# A nanobody against a bacterial tRNA methyltransferase

The nanobody covers a patch of helices, strand edges and loops on a bacterial tRNA (guanosine(18)-2'-O)-methyltransferase. Charged side chains lie there among tyrosines and small nonpolar residues, and all three of the binder's recognition loops, CDR1 to CDR3, reach this surface. Every structure and binding outcome here is a computed estimate, and none has been measured.

Target sequence: MQQWEKLLNEKKLSIEEQQRLWDFLSHYITPRRKTLFQEKIAHRTYHITVVVEDIYQERNASAVVRSAECFGVQSVHIIENHNEYKIAKGIAKGADKWVDLHIYDQKEQNNTEVCLQSLKAQGYRLVATTPHQDDCYIHELDLRYPTAFIMGGEKDGLTPTAMEMADAYVKIPIYGFTESFNLSVATAIILYESTRRLHQSDIKWQLSEELRLRKLIEWTLKSVSDANKLLARFFEEQASNAN

Starting nanobody: QVQLQESGGGLVQAGGSLRLSCAASGSLFNVVQMGWYRQAPGKEREFVAGIVGFKRAKYADSVKGRFTISRDNAKNTVYLQMNSLKPEDTAVYYCAVELVEEPGLRGLTGSSEIYWGQGTQVTVSS

Here is the predicted structure of the unmutated complex.
């Protein structure tokens, strides 16, 4: 976590304070960049999220993060229980610039349980993706619930913990002899179909003003060369004006 | 935004059974948990049973094995089946629903809202 990120979390800014911070920071990016951020933020959502359990290959995890970013799915959760390849380290190579990347890699705990309990505490319906267990097709899933899709690793599939904690099961229709897709392909299909349906619906999937401002601030701080210094200067100026 | 209506309370002899119902109206899509609390005269309100999300039940130690919580998602209703009732189960029973406004927002604010019903009296005579 970056130093400026910790400071933002500690300050717990009001919407009005966030607006002032955004106005201040936007002077340090071009008007073109500011317009682009405002265009992209309009398509971001927390209504859909994705969880990837125990991936053995960095490129698959990076592809999941990239697909989420492309579809406007703002958060991604990576679970590492027994992965010898330390996938989280590889993902940090910039794939996470525009998304919230959450890593669950603590030793001596069930990271699947920790992740999924946190998502339930955020109000997510947990939906396991499995071609062999059929509650419904992805095109039939009720998306009125905020939904976390749980994607299993290619080698071992979903753990018993993930299957036990899932609220529902979804599959992609398959008509071939092959019974599954590559993980990154399955993820792209799930995210495409679900976001396509959200965009055509009356469901409130767009970010609230508070979250929109927070993400615009974060994206701007990631785009400037001296984010920590600029943030510190803003707070110093706010304190001086309050006197 | 969420209205909760309890029913099923009443007077019953020790060893008897009651089934409480809590029907919720309004939008229940951002639910963290639903459940039951109780408050006996002169005591603090205490947790009885809850469903986290859609199916994971939790129980207070004092009611495990005697009470069963269930949820009917189609009716937005949660039930508490109370068997082998004891006089110490006498209390007002409250339905509670914990909601979050927006999934990402709880990560920033750490807050949720709990909605309570008006309560239903359960009295167990010895």
């Amino acid at each position: 976590m970056q130093q400026w990120e910790k400071l933002l979390n500690e300050k717990k800014l009001s919407i009005e304070e966030q607006q002032r911070l955004w106005d201040f920071l936007s002077h340090y990016i071009t008007p073109r960049r500011k317009t682009l951020f405002q265009e992209k933020i309009a398509h971001r959502t927390y209504h859909i999220t994705v969880v990837v359990e125990d991936i053995y290959q960095e490129r698959n995890a990076s592809a999941v993060v990239r697909s989420a970013e492309c579809f406007g799915v703002q958060s991604v959760h990576i679970i590492e229980n027994h992965n010898e390849y330390k996938i989280a380290k590889g993902i940090a190579k910039g794939a996470d610039k525009w998304v919230d990347l959450h890593i669950y890699d603590q030793k001596e705990q069930n990271n699947t349980e920790v992740c999924l309990q946190s998502l339930k505490a955020q109000g997510y319906r947990l939906v396991a993706t499995t071609p062999h267990q059929d509650d419904c097709y992805i095109h039939e899933l009720d998306l009125r619930y905020p939904t976390a899709f749980i994607m299993g690793g290619e080698k071992d599939g979903l753990t018993p913990t993930a299957m036990e904690m899932a609220d529902a099961y979804v599959k992609i229709p398959i008509y071939g002899f092959t019974e599954s897709f590559n993980l990154s392909v399955a993820t792209a299909i799930i995210l495409y179909e679900s976001t396509r349906r959200l965009h055509q619906s009356d469901i409130k999937w767009q970010l609230s003003e508070e979250l929109r401002l927070r993400k615009l601030i974060e994206w701007t701080l990631k785009s400037v060369s001296d984010a920590n210094k600029l943030l510190a200067r803003f707070f110093e100026e706010q304190a001086s004006n309050a006197n | 935004q969420v209205q909760l209506q309890e029913s099923g309370g009443g007077l019953v002899q020790a060893g008897g059974s009651l089934r409480l119902s809590c029907a919720a109206s309004g939008s229940l899509f951002n639910v963290v948990q639903m459940g039951w609390y109780r408050q006996a005269p002169g005591k603090e309100r205490e947790f009885v049973a809850g469903i986290v999300g859609f199916k994971r039940a939790k129980y207070a130690d004092s009611v495990k094995g005697r009470f069963t919580i269930s949820r009917d998602n189609a009716k937005n209703t949660v039930y508490l089946q109370m068997n082998s009732l004891k006089p110490e189960d006498t209390a007002v029973y409250y339905c509670a629903v914990e909601l979050v406004e927006e999934p990402g927002l709880r990560g920033l604010t750490g807050s949720s809202e709990i909605y309570w019903g008006q309560g239903t009296q359960v009295t167990v005579s010895s």

Residues are numbered sequentially along each chain, without an antibody numbering scheme. Every swap is in the binder, and each variant is built from and compared with the current lead, initially the starting nanobody.

## CDR3 and the edge of CDR2

G104 in CDR3 only grazes the target's Y46, Q122 and L211. Does G104H improve recognition of the target?

No, predicted recognition worsens sharply, and the model finds no reliable way to seat the binder. The glycine may leave room that a histidine ring would overfill, or permit a backbone turn that other residues resist.

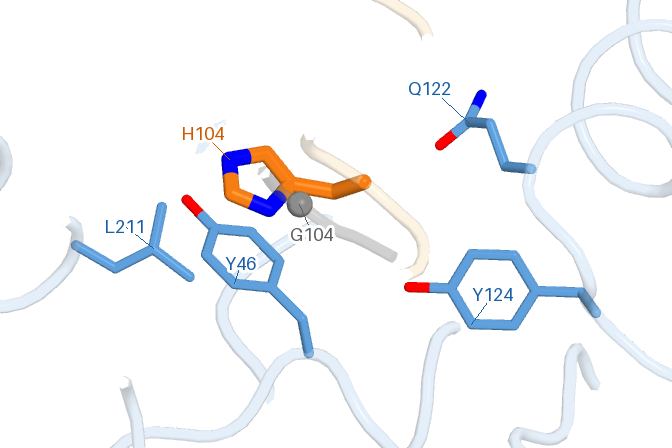
G104H beside target Y46, Q122, Y124 and L211, with the old side chain gray, the new one orange and target residues blue. Throughout, dashed lines are the polar contacts of just the one model drawn; the description keeps to bonds found in a majority of the models.

In the same loop, P103 rests against target Y124 and P146, while R106 lies on target A121 and hydrogen-bonds to its backbone. Does pairing P103W with R106W improve or worsen binding?

It greatly worsens predicted binding, leaving no trustworthy arrangement of the complex. Two tryptophans may be too bulky, and losing the proline may loosen the loop, but neither swap can be blamed individually.

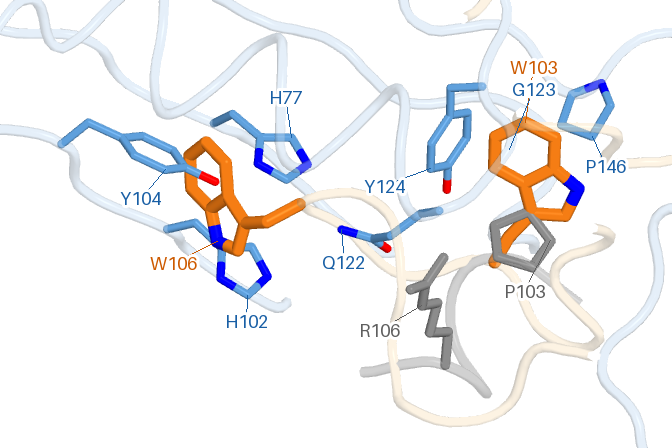
P103W and R106W laid onto the earlier design's pose, near target Q122, G123, Y124 and P146.

R56 in CDR2 brushes target E113, Q117 and M165, and R106 still holds target A121. Does R56K together with R106Y raise, lower or preserve binding?

It lowers predicted binding steeply, again without a dependable placement. Lysine keeps the charge at 56, so suspicion falls on a second aromatic ring at 106, although this pair cannot establish that.

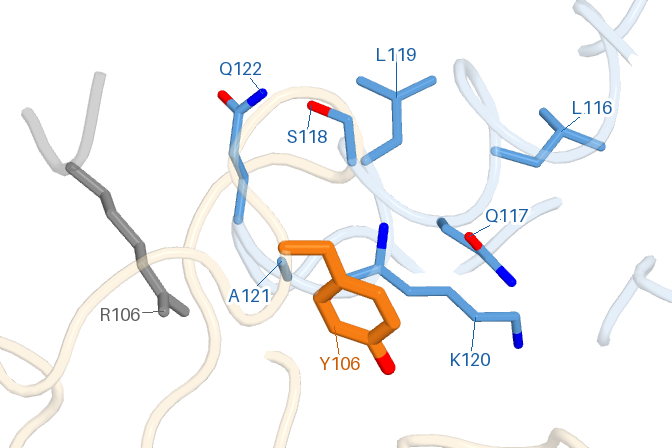
R106Y laid onto the earlier design's pose, beside the target stretch from L116 to Q122.

## CDR1 and CDR2

V32 in CDR1 sits against the target's small A121. Is V32I a good or bad idea for binding?

A bad one: predicted affinity drops heavily, and the binder's position becomes uncertain. Isoleucine adds just one carbon, which suggests a close fit with little spare room.

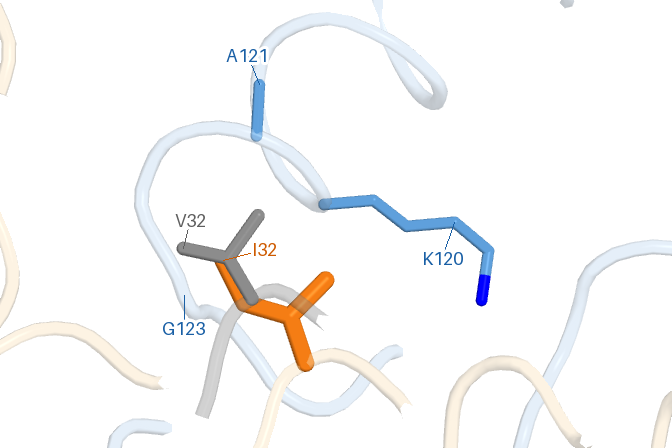
V32I next to target K120, A121 and G123.

F29 in CDR1 leans on target R144 and Y145, while R56 makes only its glancing contacts with target E113, Q117 and M165. Is binding enhanced by F29Y with R56T?

Yes, predicted binding is enhanced, and this variant becomes the current lead. Y29 keeps the ring's packing and adds a hydrogen bond to target R144, and T56 forms one to target K120. Elsewhere, binder K55 gains a bond to the backbone of target E164, while R106 loses its packing on A121 but keeps its hydrogen bond.

Both new hydroxyl groups suit these basic partners, and removing an arginine near K120 may ease charge repulsion. The two swaps share the credit.

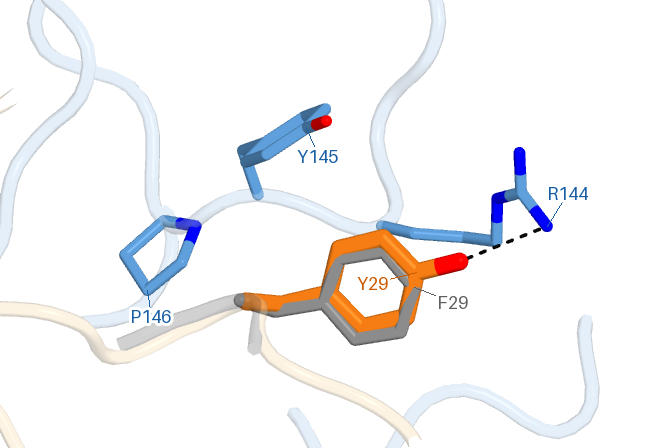
F29Y with target R144, Y145 and P146.

## CDR3 along target Q122

G107 in CDR3 makes only faint contact with target Q122. What happens to binding when the binder carries G107L?

Predicted binding improves, and L107 joins Y29 and T56 in the current lead. The leucine merely skims target H102 and Q122, so its contacts do not explain the gain. Replacing a flexible glycine may steady the loop.

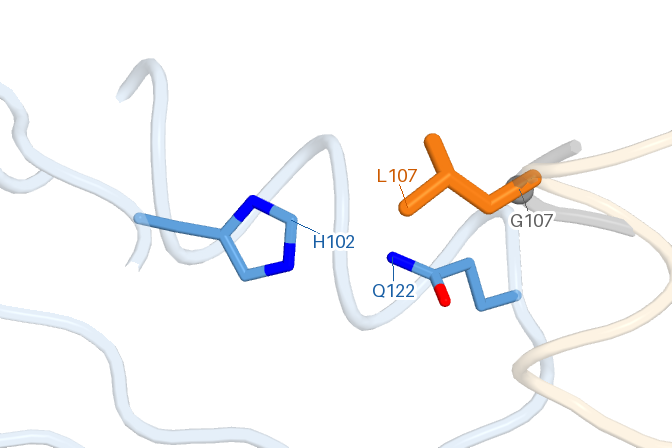
G107L near target H102 and Q122.

L107 now lies loosely beside target H102 and Q122. Does L107P confer better recognition?

No, predicted recognition is about the same, and the current lead keeps leucine. Proline has no lasting contact with the target. Nearby, binder P103 gains packing on target Y46 and the G104 backbone bonds to target Q122, while L108 loses its packing on target L211. That proline serves equally well supports the idea that loop shape matters more here than contact.

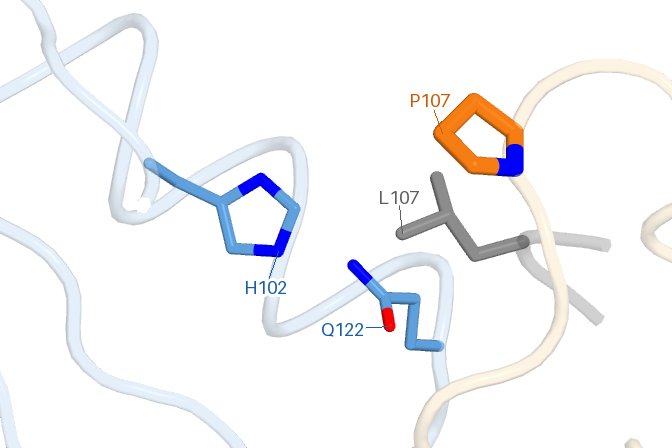
L107P near target H102 and Q122.

R106 bonds to the backbone of target A121, and its CDR3 neighbour L108 lies against target L211 and R214. Does R106I with L108I improve or worsen binding?

Neither; the prediction looks neutral, and the swaps are not kept. I108 retains both partners. I106 gives up the hydrogen bond and settles against target Q122, as do binder V100 and L107. The added packing may offset the lost bond, and arginine appears dispensable at 106, at least in this combination.

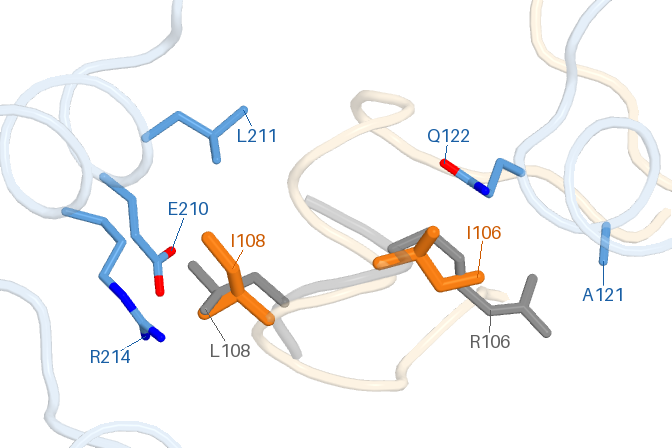
R106I and L108I among target A121, Q122, E210, L211 and R214.

## Around target K120 and Y145

T56 in CDR2 hydrogen-bonds to target K120. Does T56P raise, lower or preserve binding?

It lowers predicted binding drastically, and no credible complex emerges. Proline lacks the hydroxyl and restricts the backbone. Since the starting design is seated without this hydrogen bond, a distorted CDR2 is probably part of the cost.

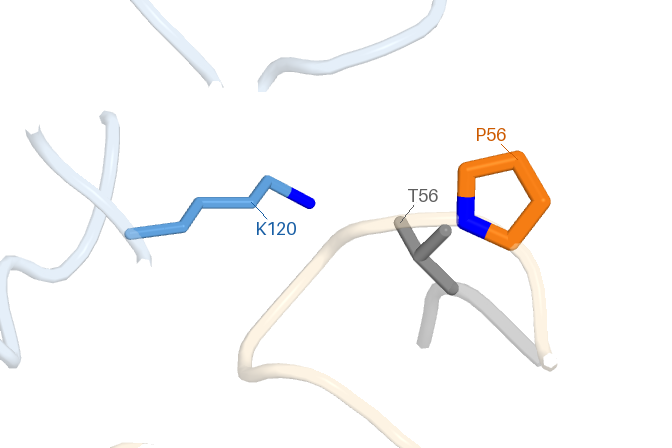
T56P laid onto the earlier design's pose, beside target K120.

F54 in CDR2 nestles against target R125, Y145 and D167. Is F54N a good or bad idea?

A bad idea, with a large fall in predicted affinity and no convincing placement. Asparagine could in principle bond to these polar residues, but the site seems to need a broad ring lying against the tyrosine and the flat face of the arginine.

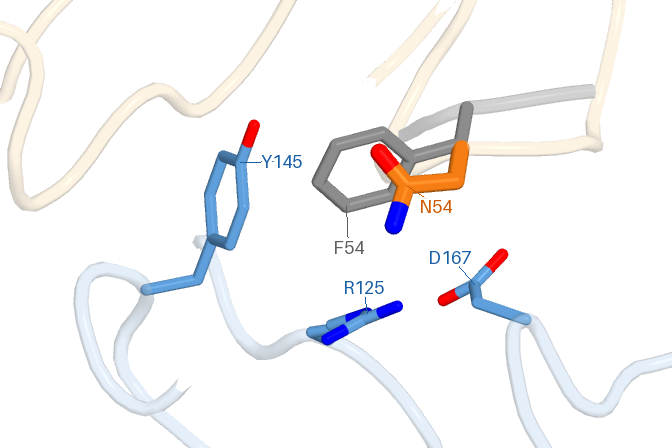
F54N with target R125, Y145 and D167.

Back in CDR1, V32 still rests on target A121. Is binding enhanced by V32N?

No, predicted binding is greatly diminished. N32 makes only marginal contact with target K120 and A121. In CDR3, L107 gains packing on target Q122 and L108 loses it on target L211. Taken with V32I, this suggests that the spot needs both valine's size and its nonpolar surface.

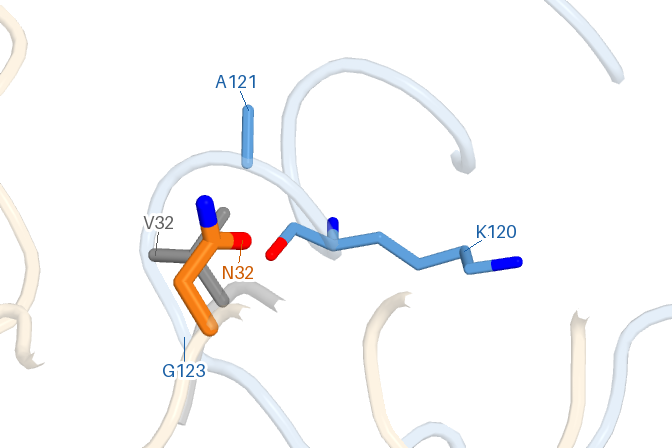
V32N next to target K120, A121 and G123.

## The L211 helix and the CDR1 and CDR2 contacts

Y29 lies on target R144 and Y145 and bonds to R144, while L108 covers target L211 and R214. What happens to binding with Y29F and L108N together?

Predicted binding deteriorates. F29 keeps the packing but loses the hydrogen bond, and N108 hardly reaches L211 and no longer packs against R214. Binder V100 gains contact with target Q122. Either loss could explain the decline, and their shares cannot be separated.

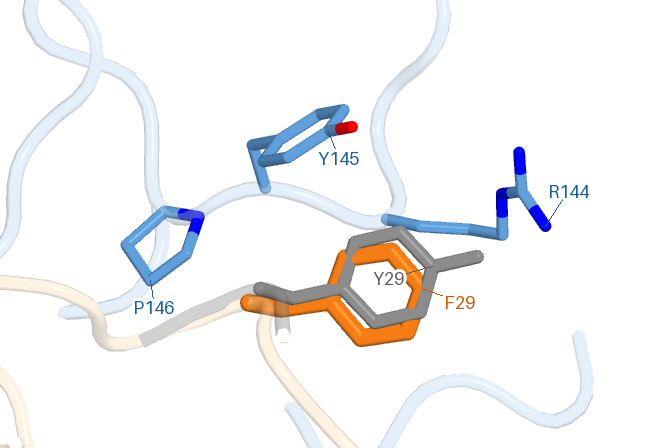
Y29F with target R144, Y145 and P146.

L108 in the current lead still packs against target L211 and R214. Does L108Y on its own improve recognition?

No, predicted recognition is essentially unchanged, so leucine stays. Y108 keeps both partners, packs against target K215 and hydrogen-bonds to target K215 and E218, while binder L107 settles onto target Q122. These extra contacts bring no clear gain, perhaps because bonds to exposed charged side chains mostly replace bonds to water.

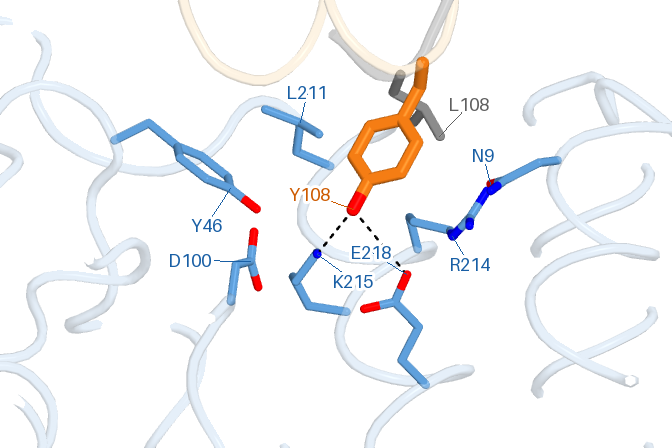
L108Y beside target L211, R214, K215 and E218.

K55 in CDR2 hydrogen-bonds to the backbone of target E164 and A166, and L105 in CDR3 rests on target E210 and L211. Does K55A with L105M improve or worsen binding?

It worsens predicted binding by a wide margin. A55 loses both bonds and only brushes target D167, whereas M105 keeps leucine's partners. The missing lysine is the likelier cause, though neither swap is tried alone.

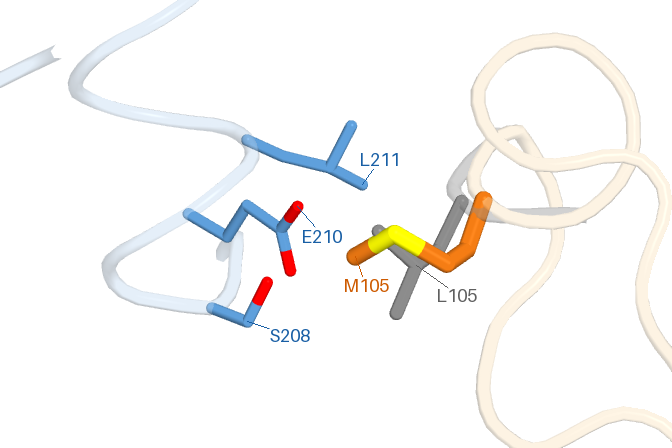
L105M beside target S208, E210 and L211.

## The whole interface

The best design carries F29Y, R56T and G107L. It is predicted to bind far better than the starting nanobody, with moderate confidence in the modelled interface.

Final sequence: QVQLQESGGGLVQAGGSLRLSCAASGSLYNVVQMGWYRQAPGKEREFVAGIVGFKTAKYADSVKGRFTISRDNAKNTVYLQMNSLKPEDTAVYYCAVELVEEPGLRLLTGSSEIYWGQGTQVTVSS

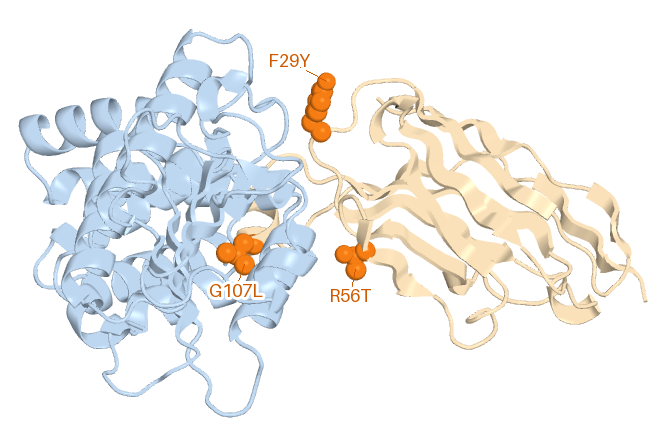
The final complex, with the target pale blue, the binder pale orange and the side chains that differ from the start as orange spheres.

The predictions favor an aromatic ring at binder position 54, against target R125, Y145 and D167, and valine at 32, against target A121. They also favor lysine at 55 to reach the backbone of target E164 and A166, and the pairing of Y29 and T56 to hydrogen-bond with target R144 and K120.

In CDR3 they favor glycine at 104, leucine or proline over glycine at 107, and a side chain at 108 that covers target L211 and R214, whether leucine, isoleucine or tyrosine. P103 and L105 supply further packing, and E102 bonds to target S208, though none is varied alone.

The models argue against a larger or polar residue at 32, asparagine at 54, proline at 56 and histidine at 104. On the weaker evidence of paired swaps, they also discourage large rings at 103 and 106, alanine at 55 and asparagine at 108.